# Designing a minibinder for dephospho-CoA kinase

The target is dephospho-CoA kinase from a Clostridiaceae bacterium.

Target sequence: MFVLGITGGIGTGKSTVASILRAAGIPVIDADAIAHELTLSRGETTEKIAQALGGDLLDADGALDRERVASLAFTNKRFLDTLSAIIHEDVIRAMDEKLEQGKRNKTKVMALDVPLPVKRGFLDV

Starting binder: SWLENNILRDLTAAAPSPYKALLESEEEEEASEEFRKLARTYTKEQLEFNLEVAEMMRDNTSKPSKKRAYERAIKIVKEVLAEKNQ

Folding the sequences together gives this model.
Amino acid sequence: MFVLGITGGIGTGKSTVASILRAAGIPVIDADAIAHELTLSRGETTEKIAQALGGDLLDADGALDRERVASLAFTNKRFLDTLSAIIHEDVIRAMDEKLEQGKRNKTKVMALDVPLPVKRGFLDV
Amino acid sequence: SWLENNILRDLTAAAPSPYKALLESEEEEEASEEFRKLARTYTKEQLEFNLEVAEMMRDNTSKPSKKRAYERAIKIVKEVLAEKNQ
């Protein structure tokens, strides 16, 4: 399976390149969408956040309490750095899982939408 | 970093604190006063970091109304920082 890296410093999934690839039937793995999804409900990522930064950052359903997290993230660099590190680790894991699923499904080409150039050979960019 | 920028944008999708009043209110003077009261509760270090965040948020939105709200936030944070430097 061939993997395309979408590079250029913009990893929002709104890029013209990502839209063109999807229109051509190429699956695009969106790192930002994964980060969002990991915090929408109770799971491993939200539990790691609660354990590292405090259980009061989750709502009653175990999703990330966005307003409470925002009250800290915009004013505390160390808090934002820790939060980002937890999410980043799980985003990378989720991306690897999607690539493995593509291999099992005999997908010929997939694209990764990440904001920075990937210098590792598995992306061929 | 790219992930920090994207996390902050995701958190703002529903007009999050601390910018909620500036992003949601039609009463600019009241929203600015509410944000100023909040900013005065922050330490100098928190304000310096929030200034960097507000500038990044301004530069990463395409919506003119949001851009203006972040510009007001930047102005207010600079004013509060000046007060704390006296």
């Amino acid at each position: 399976m061939f993997v395309l890296g979408i590079t250029g410093g913009i990893g929002t999934g709104k890029s013209t390149v990502a839209s063109i690839l999807r229109a051509a039937g190429i699956p695009v793995i969106d790192a930002d969408a994964i980060a969002h999804e990991l915090t929408l409900s109770r799971g491993e990522t939200t539990e790691k956040i609660a354990q590292a930064l405090g259980g009061d950052l989750l709502d009653a359903d175990g999703a990330l309490d966005r307003e409470r997290v925002a009250s800290l993230a915009f004013t505390n660099k160390r808090f934002l750095d820790t939060l980002s590190a937890i999410i980043h680790e799980d985003v990378i894991r989720a991306m690897d899982e999607k690539l493995e699923q593509g291999k099992r499904n005999k997908t010929k080409v997939m694209a990764l939408d990440v904001p920075l150039p990937v210098k590792r050979g598995f992306l061929d960019v | 970093s790219w992930l920090e920028n994207n996390i902050l944008r995701d958190l703002t999708a529903a007009a999050p604190s601390p910018y909620k009043a500036l992003l949601e209110s039609e009463e600019e003077e009241e929203a600015s006063e509410e944000f100023r009261k909040l900013a005065r509760t922050y330490t100098k270090e928190q304000l310096e970091f929030n200034l960097e965040v507000a500038e990044m948020m301004r530069d990463n939105t395409s919506k003119p109304s949001k851009k203006r709200a972040y510009e007001r936030a930047i102005k207010i944070v600079k004013e509060v920082l000046a007060e704390k430097n006296q």

All structures and outcomes here are computed predictions, untested by experiment.

## 1. Y19M

Binder Y19, in helix 2, rests against target F74. How does methionine compare with the reference, the best design so far and for now the starting binder?

Predicted affinity decreases sharply, and the binder has no reliable placement, so the reference stays. Losing contact between two aromatic rings may weaken this design's hold on F74.

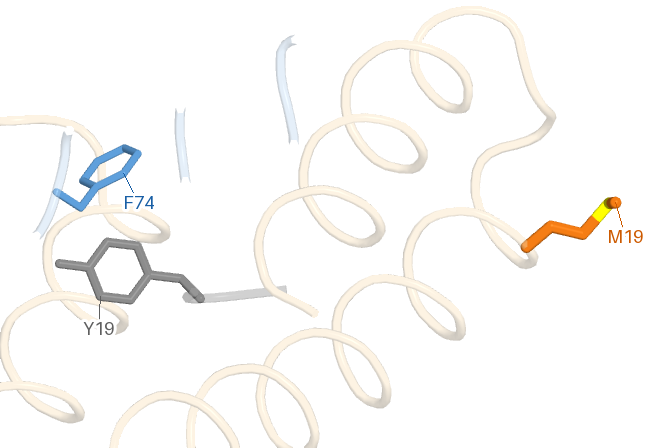
Y19M overlaid on the earlier pose beside target F74, with the old side chain gray, the new one orange and target residues blue. Only one of the repeated predictions is pictured each time, with dashes for its possible hydrogen bonds; the text counts only contacts that most of the models share.

## 2. E4M + I7W + K20N

In binder helix 1, E4 touches target L80 near the like-charged D81, and I7 lies against target S84 and I87. Binder K20 has no lasting contact. What do these mutations do together?

They bring a large decrease in predicted affinity and leave the pose uncertain. Tryptophan may be too bulky for the space against the target helix, though the mutations cannot be judged separately.

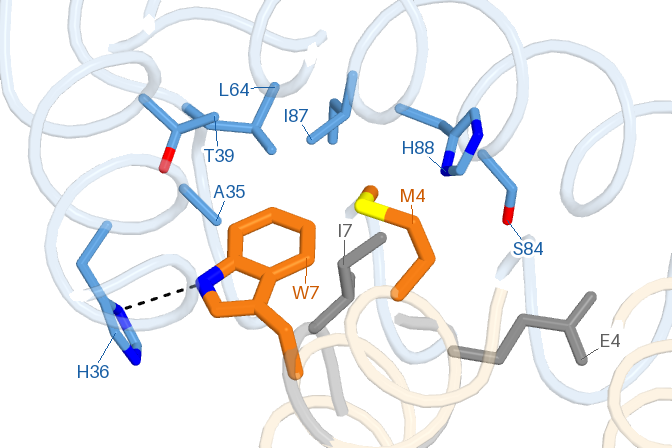
I7W and E4M, with target residues including H36, S84, I87 and H88.

## 3. L3I + Y19M + F49H

Binder L3 touches target S84, I87 and H88, and binder Y19 touches target F74. From helix 4, binder F49 covers target F74 through K77 and L80. How does this combination fare?

Predicted affinity increases, and this design becomes the reference. I3 touches H88, M19 still meets F74, and H49 keeps the old ring's contacts while adding a hydrogen bond to the backbone of target A73. That bond is a plausible contributor, although no mutation earns sole credit. Y19M, costly alone, is tolerated in this company.

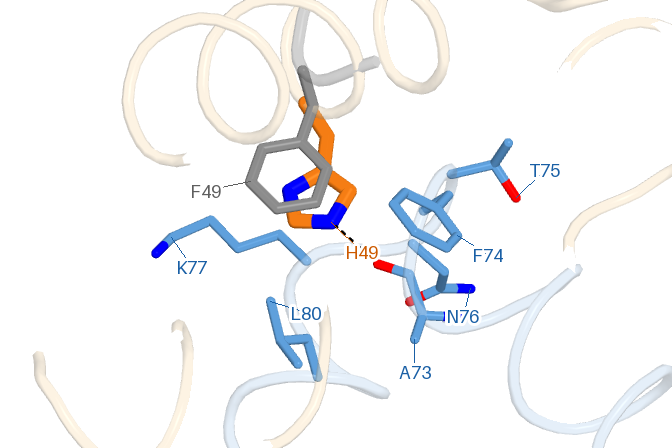
F49H beside target A73, F74, T75, N76, K77 and L80.

## 4. A14L

Binder A14 sits in the loop after helix 1, against target R66 and E67. Is there room for leucine?

Predicted affinity decreases. L14 touches R66 but loses E67, and a backbone hydrogen bond gained between binder N50 and target F74 does not compensate. A small side chain probably fits better against this charged pair.

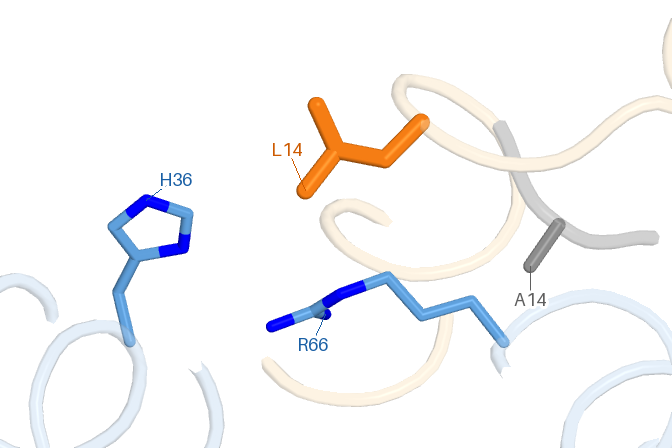
A14L near target H36 and R66, with the old binder overlaid on the new pose.

## 5. N5L + N6R + K20R

Binder N6 hydrogen-bonds to target D32, while binder N5 and K20 have no regular partners. What follows when all three change?

An increase in predicted affinity makes this the new reference. L5 reaches target I10 and V118, and R6 forms a salt bridge with D32 while lying against target A35 and H36. R20 remains out of contact. Binder W2 also gains D32 and A35, though binder D10 loses its salt bridge to target R66. Added hydrophobic contact and the new charge pair probably both contribute.

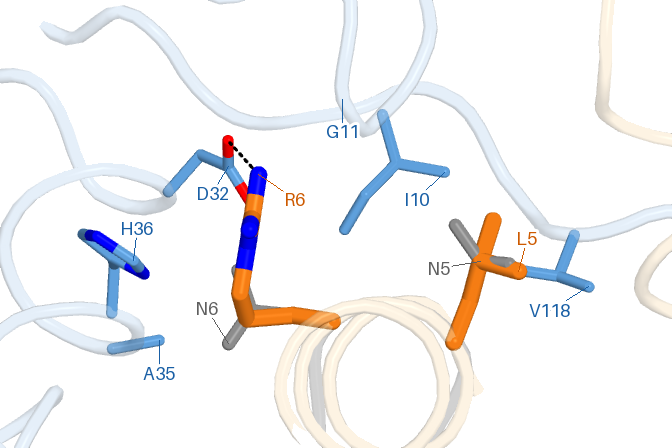
N6R and N5L with target I10, G11, D32, A35, H36 and V118.

## 6. L8E + R9K + H49F

Binder L8 lies against target A73, F74 and L80, and binder R9 hydrogen-bonds to the backbone of target I10. Binder H49 bonds to the A73 backbone. What is the effect of replacing them?

Predicted affinity decreases steeply, with no trustworthy pose. Placing glutamate against a hydrophobic patch is a likely cost. Phenylalanine also cannot make histidine's hydrogen bond, although the starting binder does dock with F49.

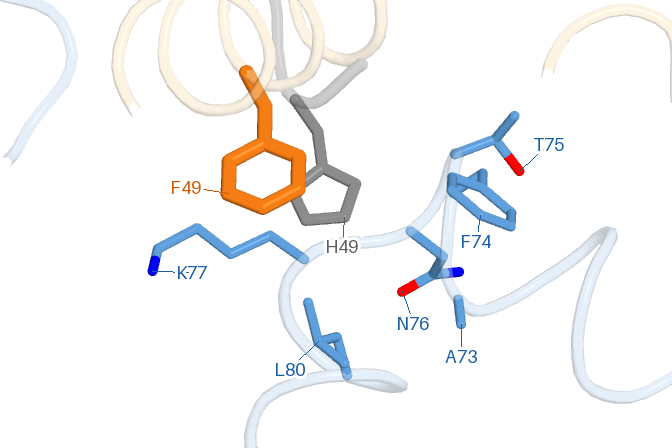
H49F overlaid on the earlier pose, with target A73 through K77 and L80.

## 7. W2I + L8K + M19R

Binder W2 spreads across target I10, A31, D32, A35, V91 and P115. Binder L8 and M19 both touch target F74. How do a smaller residue and two positive charges perform?

The decrease in predicted affinity is large, and the binder's position cannot be trusted. Isoleucine offers less surface than tryptophan, and the charges replace nonpolar neighbors of F74. Either change could be responsible.

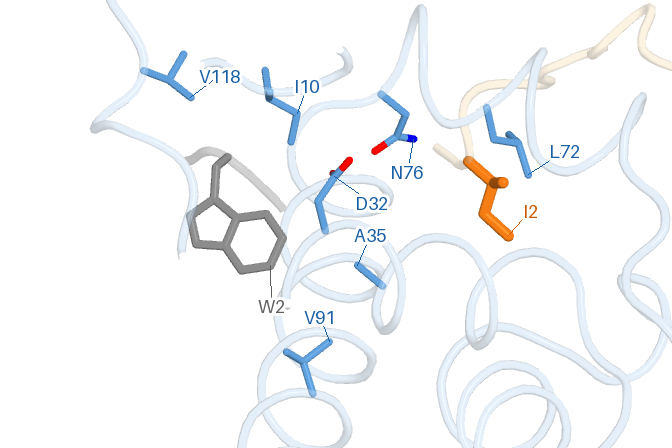
W2I overlaid on the earlier pose, with target residues including I10, D32, A35 and V91.

## 8. R6N + D10H + N60M

Binder R6 pairs with target D32, and binder D10 hydrogen-bonds to target H36 and R66. Binder N60 touches target V118 and bonds to the K119 backbone. What happens when these polar contacts are altered?

Predicted affinity decreases greatly. N6 and H10 both hydrogen-bond to D32, and binder R9 now forms the salt bridge there, but the bond to H36 is gone. M60 moves to target I10, and binder W2 and L5 lose contacts. The rearranged network seems a poorer fit.

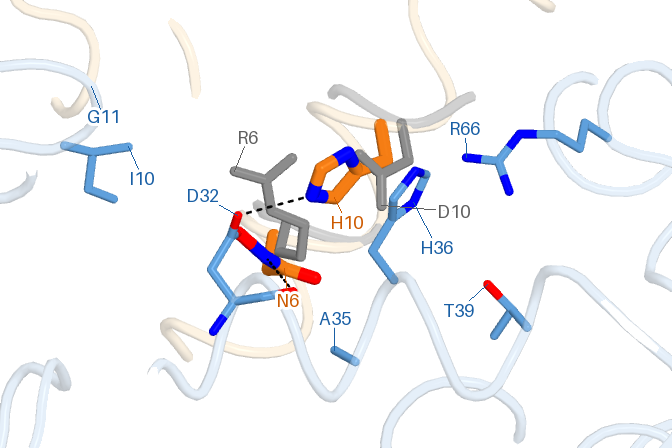
D10H and R6N with target residues including D32, H36, T39 and R66.

## 9. E4L + A14E + E55R

Binder E4 touches target L80 near the acidic D81, binder A14 meets target R66 and E67, and binder E55 only grazes target G121. Does redistributing charge help?

The result is a decrease in predicted affinity. L4 keeps L80 without the charge repulsion, E14 touches R66 without forming a salt bridge, and R55 finds no partner. As with leucine, enlarging position 14 loses E67, which may offset any benefit at position 4.

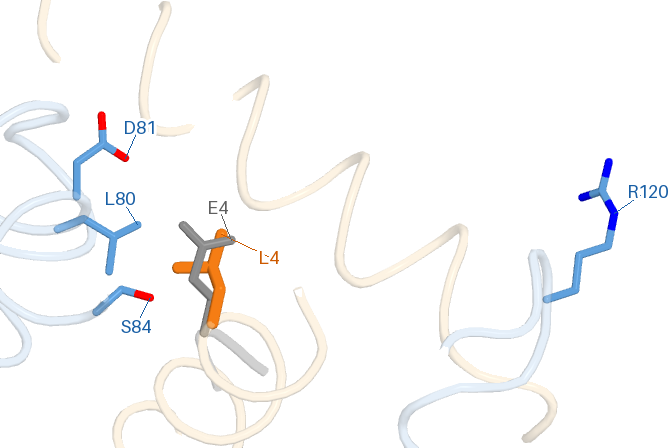
E4L with target L80, D81, S84 and R120.

## 10. A15L + Y42P + N50D

Binder A15 touches target F74, binder Y42 rests on target T75, and binder N50 hydrogen-bonds to the F74 backbone. How does this cluster respond?

Predicted affinity decreases heavily, and no dependable pose emerges. Leucine may crowd F74, proline may distort the binder's loop, and aspartate lacks asparagine's hydrogen-bond donor. Their separate effects are unknown.

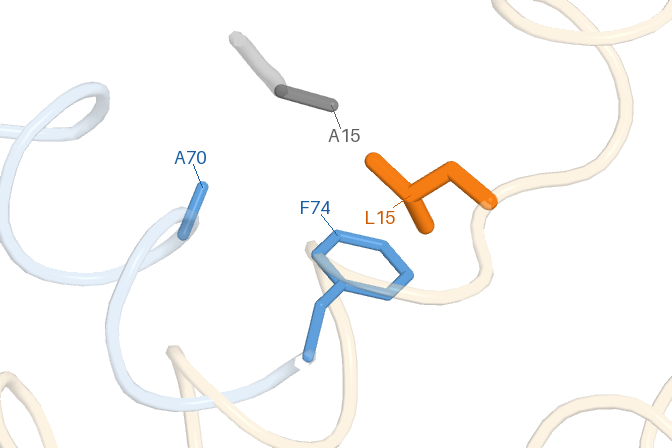
A15L overlaid on the earlier pose beside target A70 and F74.

## 11. Y42H

Binder Y42 meets target T75 from the loop before helix 4. Can a smaller ring do the same job?

This single mutation produces a large decrease in predicted affinity. H42 still touches T75, but binder A15 loses target F74, P16 loses target S71, and D10 loses its bond to target H36. Tyrosine may help position the binder as a whole, since the local contact does not explain the result.

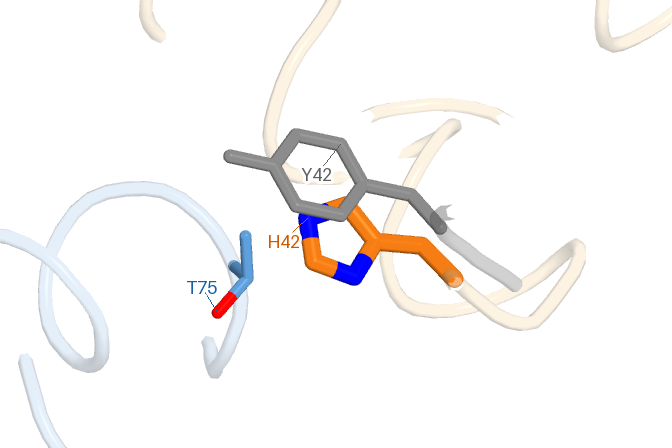
Y42H beside target T75.

## 12. E4L + D10S + N50I

Binder E4 lies on target L80, binder D10 bonds to target H36 and R66, and binder N50 bonds to the target F74 backbone. What does a less polar set achieve?

Predicted affinity decreases. L4 retains L80, S10 bonds to R66 but loses H36, and I50 trades its hydrogen bond for contact with target T75. The lost bonds may outweigh relief from the repulsion at target D81.

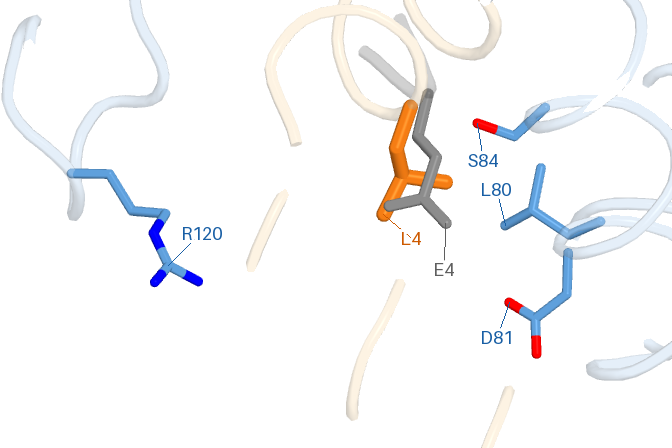
E4L beside target L80, D81, S84 and R120.

## 13. D10H

Binder D10 touches and hydrogen-bonds to target H36, while its backbone bonds to target R66. What does histidine do by itself?

Predicted affinity decreases sharply. H10 keeps the backbone bond and still touches H36, but no longer hydrogen-bonds to it. Binder W2, L5 and L8 also lose contacts. Neither histidine nor serine preserves the H36 bond, suggesting that aspartate's reach and charge suit this spot. This mutation could also account for much of the loss in design 8.

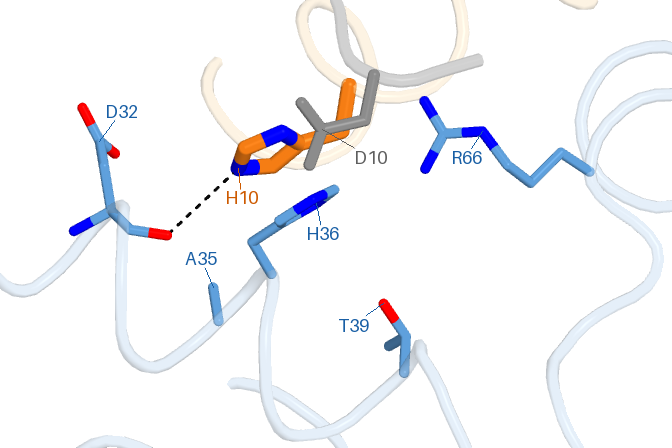
D10H with target D32, A35, H36, T39 and R66.

## 14. W2M

Binder W2 spans a broad patch that includes target A31, A35, V91 and P115. Can flexible methionine stand in?

The pose shifts, with a large decrease in predicted affinity. Of tryptophan's partners, M2 retains only P115, and binder I3, L5 and R6 each lose a contact. The broad ring probably anchors the start of helix 1, which also fits the result for the design containing W2I.

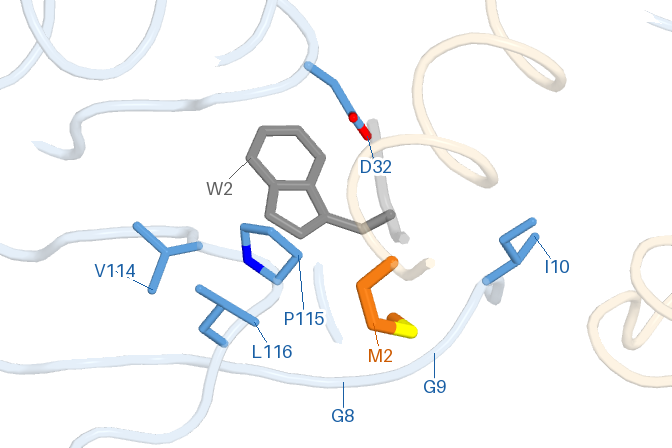
W2M with target residues including I10, D32, V114, P115 and L116.

## 15. H49E

Binder H49 bonds to the target A73 backbone and covers F74 through K77 and L80. With target K77 so close, how does an acid fare?

Predicted affinity decreases by a wide margin. E49 bonds to the K77 backbone and touches N76, but gives up A73, F74, T75 and L80. Even a new salt bridge from binder E4 to K77 fails to compensate. This site appears to need a ring, as both histidine and phenylalanine cover it more fully.

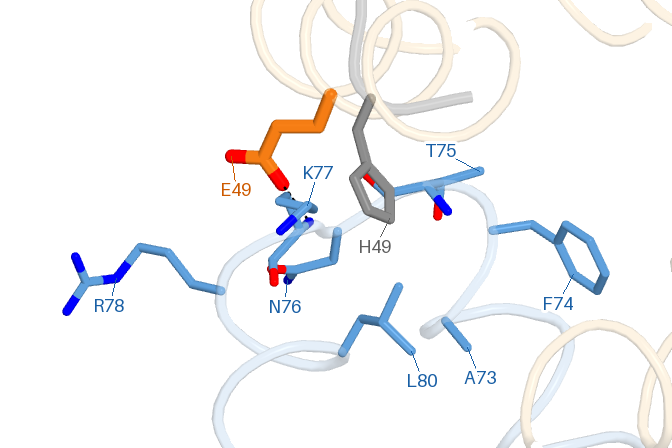
H49E with target A73 through R78 and L80.

## 16. R6Q + A14V + Y42F

Binder R6 forms a salt bridge with target D32, binder A14 touches target R66 and E67, and binder Y42 lies on target T75. Are these fairly conservative mutations tolerated?

Together they cause a steep decrease in predicted affinity. V14 and F42 keep their partners, whereas Q6 merely touches D32, and binder W2 and L5 lose contacts. The missing salt bridge is a likely cause, though added bulk at 14 or the lost hydroxyl at 42 may matter too.

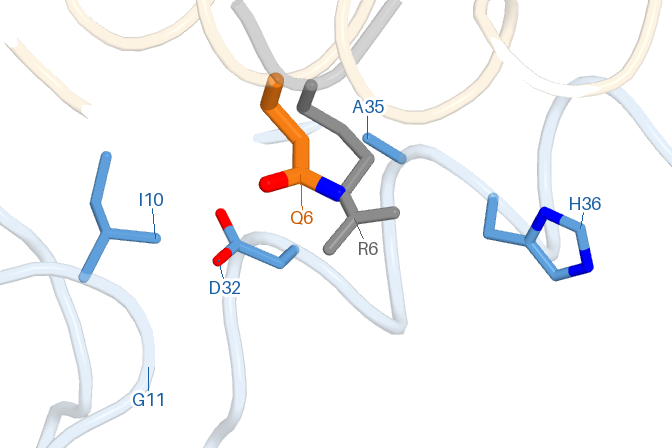
R6Q with target I10, G11, D32, A35 and H36.

## 17. T12I + N50G + N60L

Binder T12 only brushes target F74. Binder N50 and N60 hydrogen-bond to the target backbone at F74 and K119. What comes of making all three nonpolar?

Predicted affinity decreases greatly, and the binder shifts. I12 now rests on F74, but G50 hardly reaches it and L60 has no consistent contact. Losing both hydrogen bonds probably outweighs the added packing, and glycine may also loosen helix 4.

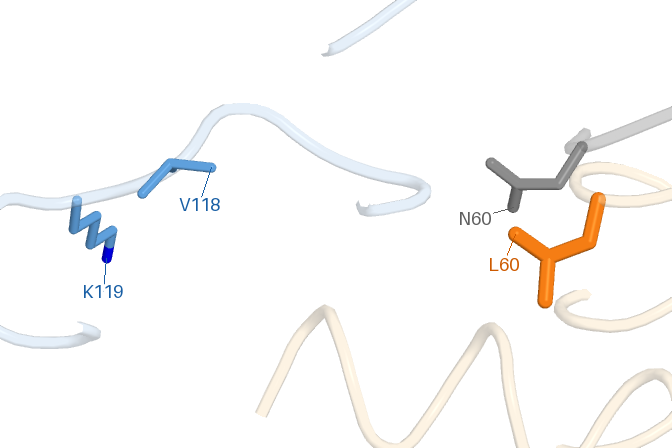
N60L beside target V118 and K119.

## 18. T12E

Binder T12, near the end of helix 1, makes only a glancing contact with target F74. What does glutamate do here?

Predicted affinity increases, and this design becomes the reference. E12 also just grazes F74, and binder N60 loses its contact with target V118, so the contacts do not explain the gain. Glutamate favors helices more than threonine does and may steady the binder.

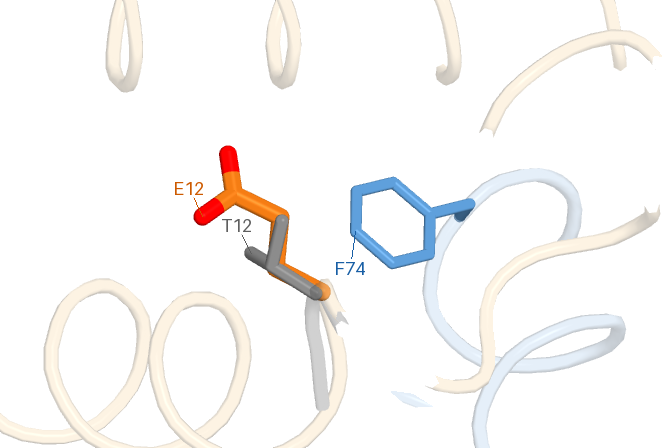
T12E beside target F74.

## What this target wants from a binder

The best design is design 18, carrying L3I + N5L + N6R + T12E + Y19M + K20R + F49H. It shows a large increase in predicted affinity over the start, and its modelled interface is confident.

Final binder: SWIELRILRDLEAAAPSPMRALLESEEEEEASEEFRKLARTYTKEQLEHNLEVAEMMRDNTSKPSKKRAYERAIKIVKEVLAEKNQ

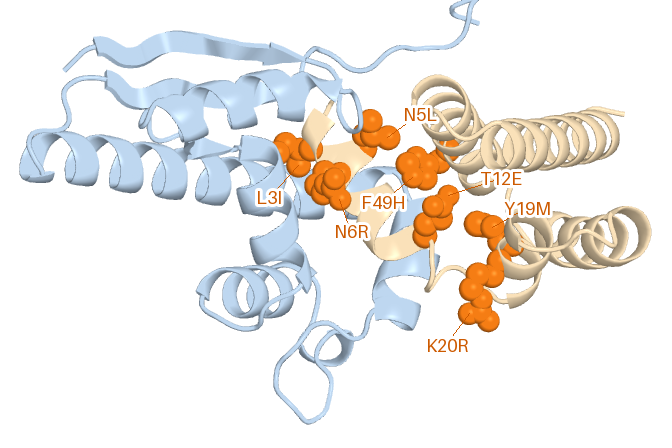
The final complex, with the target pale blue, the binder pale orange and side chains that differ from the start as orange spheres.

Along binder helix 1, the predictions favor tryptophan at 2 against target A31, A35 and P115, and aliphatic side chains at 3, 5, 7, 8 and 11. They also favor arginine at 6 for target D32 and aspartate at 10 for target H36. Glutamate suits the peripheral position 12.

Around target F74 and T75, they favor nonpolar side chains at binder positions 8, 15 and 19, tyrosine at 42 and a ring at 49, where histidine adds a hydrogen bond. Asparagines at 50 and 60 supply further bonds to the target backbone. Several of these preferences rest on combined mutations and remain tentative.

The predictions argue against shrinking binder W2 or Y42, enlarging A14, placing charges at 8 or an acid at 49, and trading hydrogen bonds for extra hydrophobic contact.